# Swapping side chains in a minibinder against an SRPBCC domain-containing protein

The target, an SRPBCC domain-containing protein from Arcobacteraceae: MFKNSITTEIKIKSNIEDVWKEFINFEEYKNWNPAIYEVTGNLKDNEIIKIVVNANGSTMVFKPKILKYKENSELRWLGRLFIPKIFDGEHYFIVKDNLDGTTTFIHGENFSGVLIPFFTKMILDTKKNFEAMNEELKKRAENDL

The starting 63-residue minibinder: ESLIAEAKEELEEIADEEGHVDDEFVEEQLEALIKAIKEYVPDEDAEELAKLLRELVARLKKK

A model of the two together, with the target as the first chain:
Amino acid sequence: MFKNSITTEIKIKSNIEDVWKEFINFEEYKNWNPAIYEVTGNLKDNEIIKIVVNANGSTMVFKPKILKYKENSELRWLGRLFIPKIFDGEHYFIVKDNLDGTTTFIHGENFSGVLIPFFTKMILDTKKNFEAMNEELKKRAENDL
Amino acid sequence: ESLIAEAKEELEEIADEEGHVDDEFVEEQLEALIKAIKEYVPDEDAEELAKLLRELVARLKKK
């Protein structure tokens, strides 16, 4: 079974609580988030949520399972296509306090499944989408809006 | 080639192991996956993968 991964991070000149507040304000995602349009459901371990993502200018719906939610710390979920082991993605968001008034936002995904080796280029493009989302989150968390 | 042959074997194992699956979400995900394959995978491999995935879904619907 094949594996790949993405890790991105960005330093945000705001405290951890303000960054997290902007991050979980899912109602605003359609106004700023280039990768994820909607997140709905209960952010509780083992719950199934609904996400709506940008797929080349259209929308795609996924129903991942929450693996971990800890306020002001981590959101992690496991998404899969119709059955496991085809193309699974463990997507995570972590905030870390730098203890100087700034926050490191870590954004990544661990991929596994039969199809992973065919999608190396798509995974690189996905990393660019993660970096774009990180930049927009930074702009919002650093602004008075 | 050998990557396609390995994928075929693993898809057969998945098809043997998984139970019945049939809902509109499965069809939507299948078509989105095939679209991604055609965009990112060379045409020869893309055609074979799409065929294997359609066969997988058809088999799971019949279980």

All structures and outcomes here were computed rather than measured, with each effect inferred by comparing predicted interfaces.

## Step 1: F25Y and L60F

The binder's F25, in helix 2, grazed target V61 and K63, while L60, in helix 3, rested on target I83. Against the starting design, the F25Y/L60F variant lost on predicted affinity and was dropped.

Y25 settled against target K63, and F60 stayed on I83. The contacts did not explain the loss, though both swaps added bulk that may have been hard to accommodate.

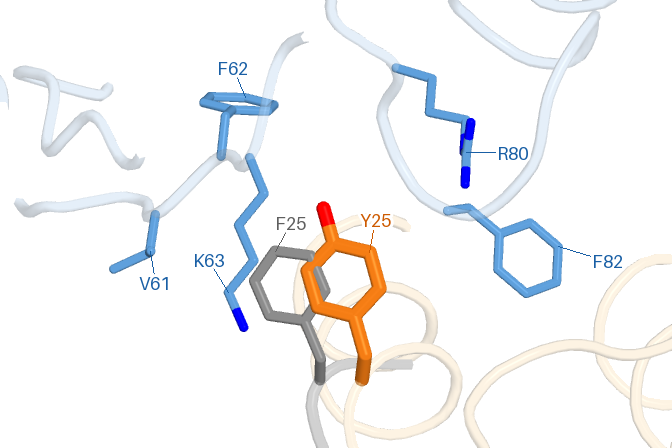
F25Y near target V61, F62, K63, R80 and F82, with the old side chain gray, the new one orange and target residues blue. Here and below, any dashes link polar atoms that lie close in one sampled model; some don't hold up in repeat predictions, and the text doesn't count them.

## Step 2: L11M and E17S

In binder helix 1, L11 lay against target V114 and E17 formed a salt bridge with target K85. Variant L11M/E17S behaved in the model as roughly equivalent to the starting design, which was retained.

M11 preserved the nonpolar contact, S17 lost hold of the target, and binder I14 and L56 reached target I86. The salt bridge was apparently dispensable, or the new packing made up for it.

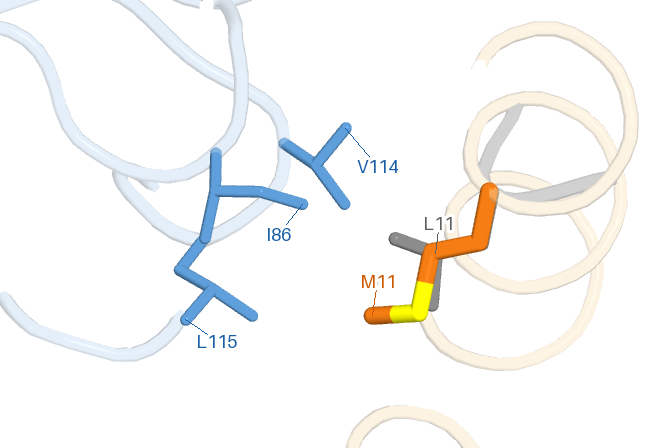
L11M beside target I86, V114 and L115.

## Step 3: E6R and E10L

These swaps replaced two glutamates in binder helix 1: E6, which touched target F2, and E10, which touched target V114. Relative to the starting design, E6R/E10L seemed to favor complex formation in the prediction. Both swaps were carried forward in the best design so far.

R6 remained on target F2, and L10 spanned F2 and V114. Leucine suits such nonpolar neighbors, and arginine can lie favorably along an aromatic ring. Either swap, or the reduced negative charge, could have helped.

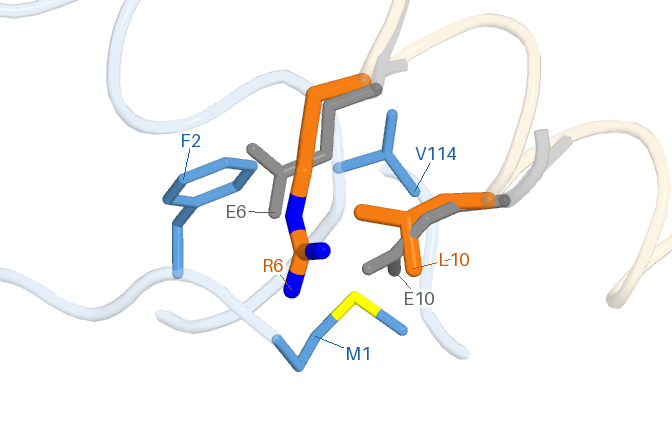
E10L and E6R with target M1, F2 and V114.

## Step 4: I4S and A32I

Binder I4, in helix 1, leaned on target F118, and A32, in helix 2, on target M60. I4S/A32I yielded a binder expected to grip the target less firmly than the best design so far, and it was discarded.

S4 hardly reached F118, and I32 only skimmed target M60, V61 and L81. Binder contacts with target K63, I83 and P84 also disappeared. Small, polar serine probably covered the aromatic ring poorly, while branched isoleucine may have fitted awkwardly in alanine's place.

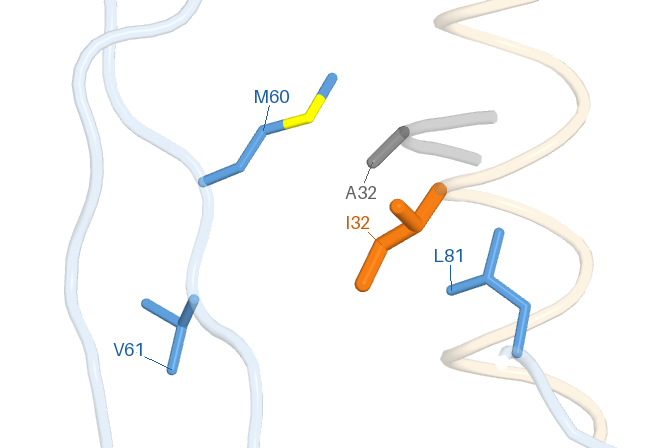
A32I next to target M60, V61 and L81.

## Step 5: R6Q and E39K

The binder's R6 sat against target F2, and E39, in helix 2, hydrogen-bonded to target N56. With R6Q and E39K, predicted binding held about steady, so the best design so far stayed in place.

Q6 merely brushed F2, which binder L10 also let go. K39 bonded to the backbone of target N56, and binder K35 gained a hydrogen bond to target S58. This polar edge seemed to tolerate a charge reversal, although gains there could have masked losses at F2.

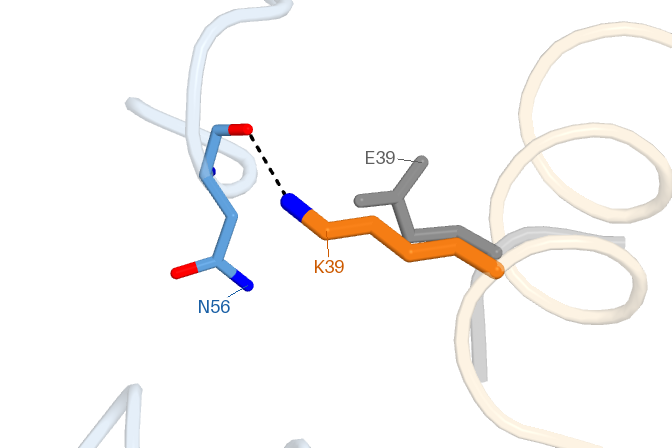
E39K facing target N56.

## Step 6: L3Y and L56F

Binder L3, early in helix 1, nestled among target F2, P117 and F118, while L56, in helix 3, met target I83. With L3Y and L56F made, recognition of the target was predicted to deteriorate, and neither was kept.

Y3 retained the same partners and F56 added target I86, but binder E18 lost target P84 and V26 lost target F82. The larger rings may have gained local contact by disturbing the fit elsewhere.

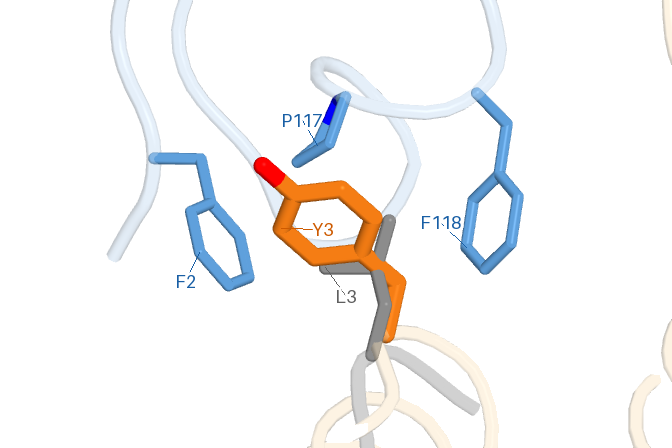
L3Y among target F2, P117 and F118.

## Step 7: L10D and L33I

Binder L10 covered target F2 and V114. L33, in the middle of helix 2, touched target L81, F82, L115 and F119. Against the best design so far, the L10D/L33I variant roughly tied on predicted affinity and was not adopted.

D10 held only V114, while I33 kept leucine's partners and added target M60. Binder I14 gained target I83 and I86, but Q29 lost its hydrogen bond to the target F82 backbone. Gains and losses may have cancelled, and the tolerance of aspartate cautioned against crediting step 3 to leucine alone.

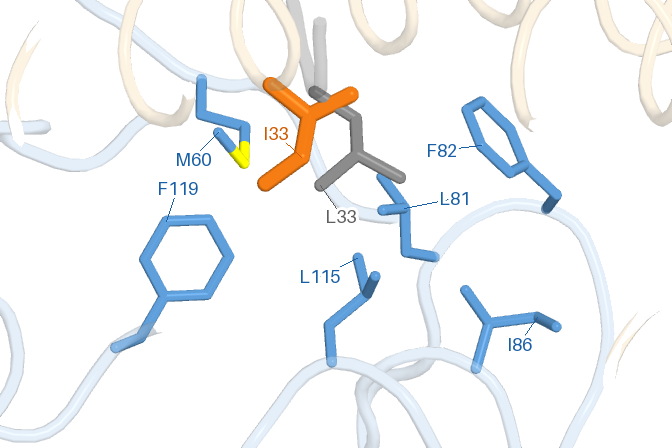
L33I surrounded by target M60, L81, F82, I86, L115 and F119.

## Step 8: E18N and L30R

E18, in the binder loop after helix 1, rested on target P84, and L30, in helix 2, lightly touched target F82. Variant E18N/L30R behaved as a compromised binder in the model and was set aside.

N18 only grazed target I83, and R30 made no lasting contact with the target. Binder L56 and L60 both came away from I83. Putting a charge at a nonpolar position may have unsettled the helices, though the loop swap could equally have mattered.

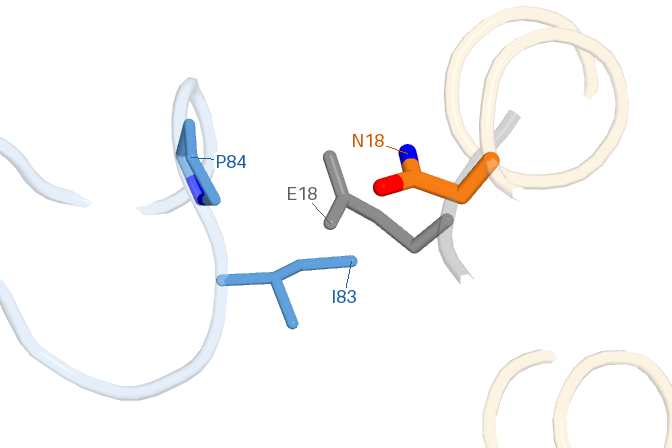
E18N near target I83 and P84.

## Step 9: E18K and V41L

Both swaps fell in binder loops, where E18 contacted target P84 and V41 contacted target F118. Relative to the best design so far, E18K/V41L was predicted to disfavor complex formation, and it went no further.

L41 stayed on F118, but K18 made only faint contact with P84, and binder V21 lost target I83. Lysine may have been poorly placed near the target's positively charged K85.

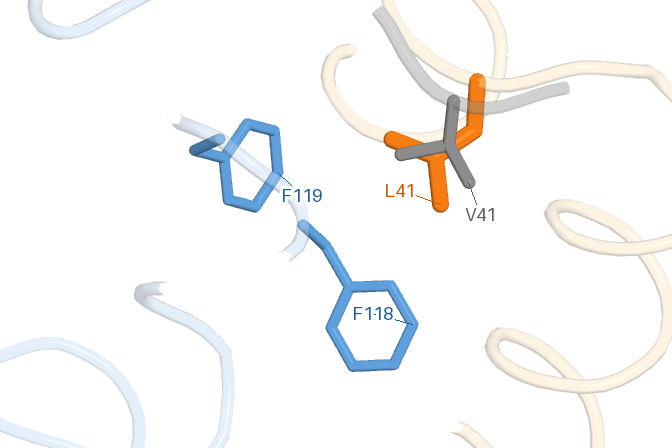
V41L alongside target F118 and F119.

## Step 10: L49Y and V57M

In binder helix 3, L49 lay against target L115 and F118, and V57 against target F82. L49Y/V57M yielded a binder expected to grip about as firmly as the best design so far, which it did not replace.

Both new residues kept those partners. Binder L53 and L56 gained target F82, while contacts from E18, V21 and V41 faded. This helix apparently had room for larger uncharged side chains, with no net benefit.

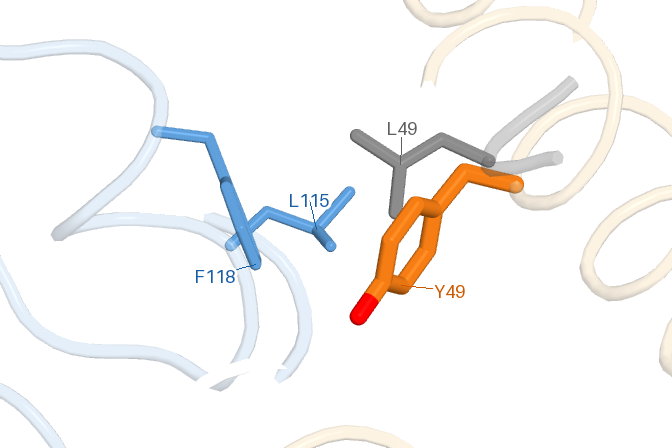
L49Y beside target L115 and F118.

## Step 11: L3Y and L11E

In binder helix 1, L3 touched target F2, P117 and F118, and L11 touched target V114. With L3Y and L11E, predicted binding deteriorated sharply, and the pair was rejected.

The model could not place this binder reliably, so no new contacts could be read. L3Y had been part of a milder loss in step 6, which cast suspicion on L11E. Methionine had been tolerated at position 11, whereas glutamate would put a charge against nonpolar surface.

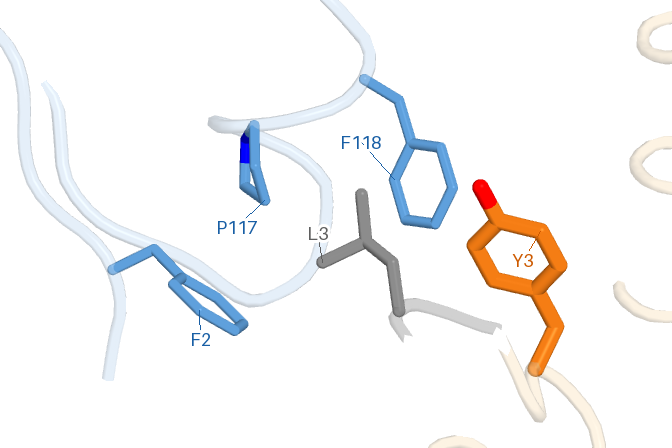
L3Y near target F2, P117 and F118, with the variant superimposed on the earlier design's pose.

## Step 12: L33A and V57K

Binder L33, in helix 2, contacted target L81, F82, L115 and F119, while V57, in helix 3, contacted target F82. With L33A and V57K made, recognition of the target was predicted to improve. Both joined E6R and E10L in the best design so far.

A33 touched only L81, K57 stayed on F82, and binder I37 picked up target L115. Some binder contacts with target I83 and P84 lapsed. Alanine favors helices and may have let helix 2 seat better, while lysine's long chain can lie along an aromatic ring. Their contributions could not be separated.

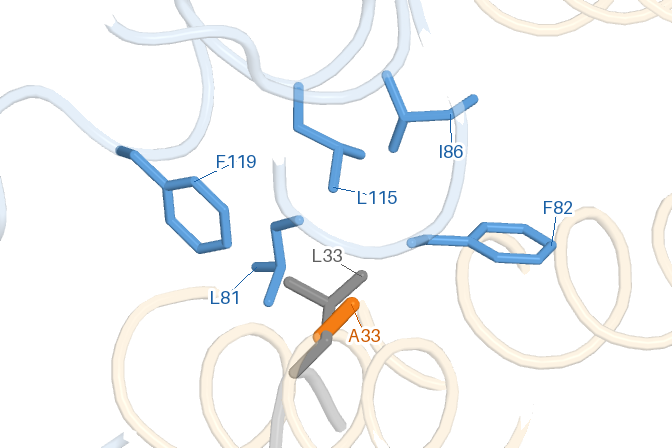
L33A with target L81, F82, I86, L115 and F119.

## Step 13: E18D and F25N

Binder E18 now only brushed target I83 and P84, whereas F25 lay across target V61, F62 and K63. Against the best design so far, the E18D/F25N variant lost on predicted affinity and was dropped.

Neither new residue stayed in touch with the target, and binder Q29 lost target L81 and its hydrogen bond to the F82 backbone. Asparagine probably could not replace the ring's broad contact with the target strand, though the shorter loop residue may also have contributed.

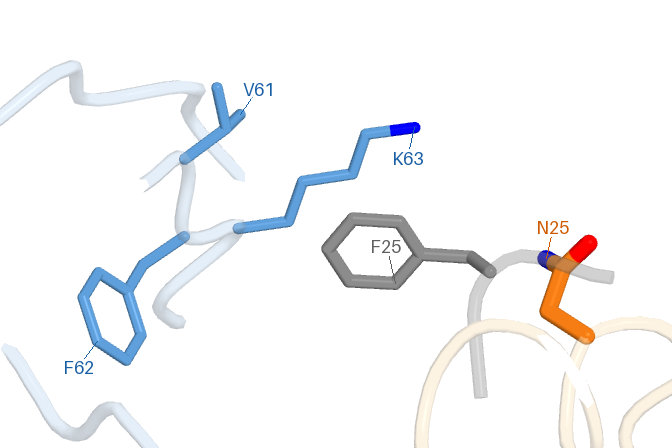
F25N opposite target V61, F62 and K63.

## Step 14: A33G and L49K

The binder's A33 met target L81, and L49 met target L115 and F118. Variant A33G/L49K behaved in the model as a severely compromised binder and was discarded.

No trustworthy arrangement of the complex emerged. Glycine tends to destabilize a helix, and lysine would bring charge into a nonpolar patch where tyrosine had been tolerated. Either could have accounted for the result.

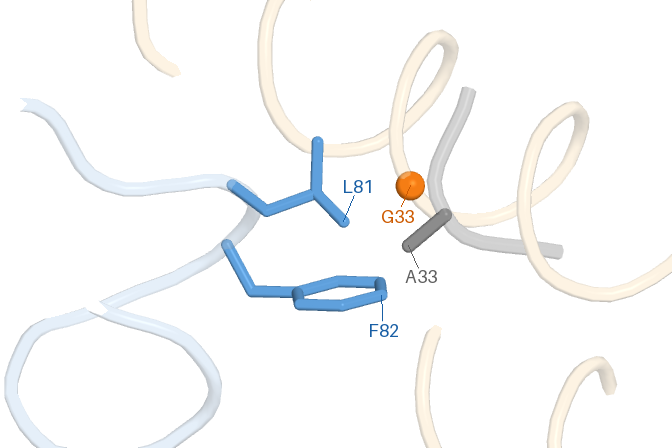
A33G near target L81 and F82.

## Step 15: Q29E and I37V

In binder helix 2, Q29 hydrogen-bonded to the backbones of target V61 and F82 and rested against L81 and F82. I37 touched target L115 and F119. Relative to the best design so far, Q29E/I37V seemed to disfavor the modelled complex and was not kept.

V37 retained its partners, but E29 lost the hydrogen bonds and lay against target F82 and I83, with neighboring contacts shifting too. Glutamine's amide can donate hydrogen bonds to backbone carbonyls and charged glutamate cannot, a plausible cause of the slip.

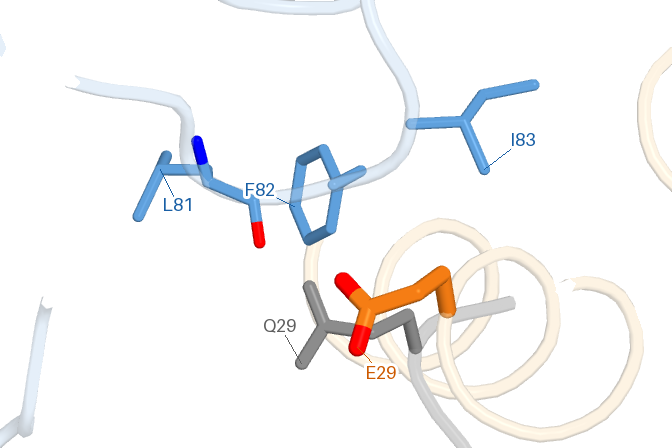
Q29E by target L81, F82 and I83, with the previous binder superimposed on the new pose.

## Step 16: I4R and Y40V

Binder I4 leaned on target F118. Y40, at the end of helix 2, lay against target F119, K121 and M122 and hydrogen-bonded to D125. I4R/Y40V yielded a binder expected to grip far less firmly than the best design so far, and it was rejected.

R4 still touched F118. V40 kept F119 and M122 but lost K121 and the bond to D125. Valine lacks tyrosine's reach and hydroxyl, which likely mattered, although a charge beside target F118 may have added to the cost.

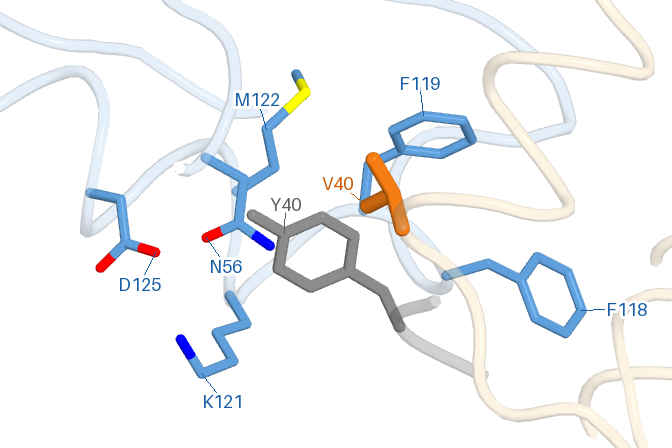
Y40V with target N56, F118, F119, K121, M122 and D125.

## Step 17: I4M and E18Y

Binder I4 contacted target F118, and E18 skimmed target I83 and P84. With I4M and E18Y, predicted binding declined, leaving the best design so far unchanged.

M4 stayed on F118, and Y18 made fuller contact with I83 and P84. However, binder Y40 traded target K121 and D125 for N56, and Q29 lost target L81. The added loop contact may have come at the expense of helix 2's fit.

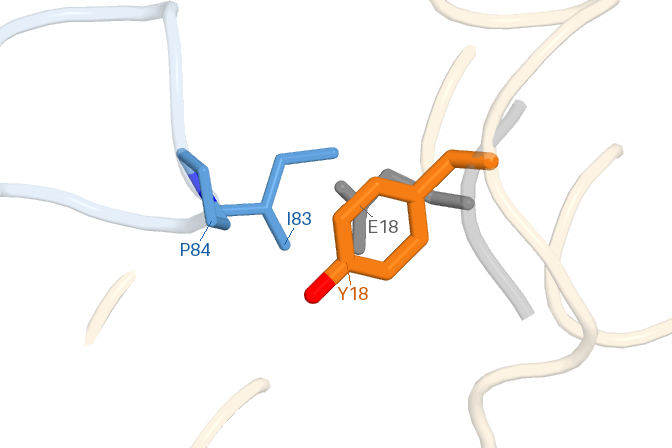
E18Y against target I83 and P84.

## The final design and what this target wants

The best design overall came from step 12 and carried E6R, E10L, L33A and V57K. It had a confidently modelled interface and was predicted to bind far better than the start.

Its sequence: ESLIARAKELLEEIADEEGHVDDEFVEEQLEAAIKAIKEYVPDEDAEELAKLLRELKARLKKK

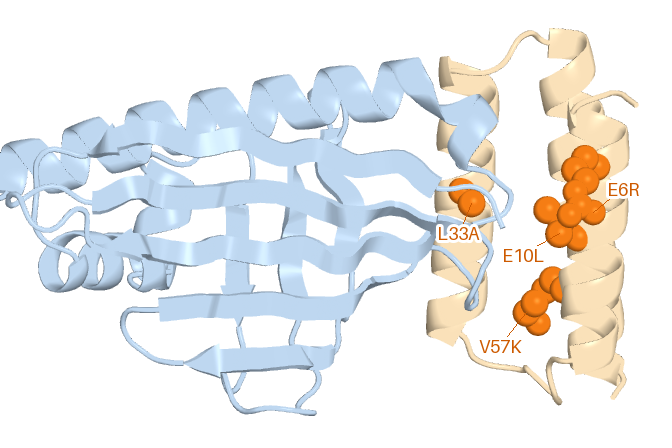
The whole final complex, with the target pale blue, the binder pale orange and side chains that differ from the start shown as orange spheres.

Because every swap was tried in a pair, the preferences at single positions remained inferences. The predictions favored nonpolar cover for the target's V114, L115, F118 and F119, supplied by binder L3, I4, L11, I37, V41 and L49. They also favored keeping F25 against target V61 to K63, the Q29 amide for backbone hydrogen bonds, and Y40 for its ring and its bond to target D125.

Alanine at binder position 33 was favored together with K57 beside target F82, as were R6 and L10 together near target F2. Binder positions 6, 10, 17 and 39 appeared more forgiving.

The steepest predicted losses involved a charge at binder position 11, glycine at 33 with a charge at 49, and valine at 40 with a charge at 4. Variants with larger aromatic residues at 3, 56 or 60, arginine at 30, or any tested replacement of I4, E18 or F25 also fared worse. Overall, the predictions favored well-fitted nonpolar side chains and a few precise hydrogen bonds over added bulk.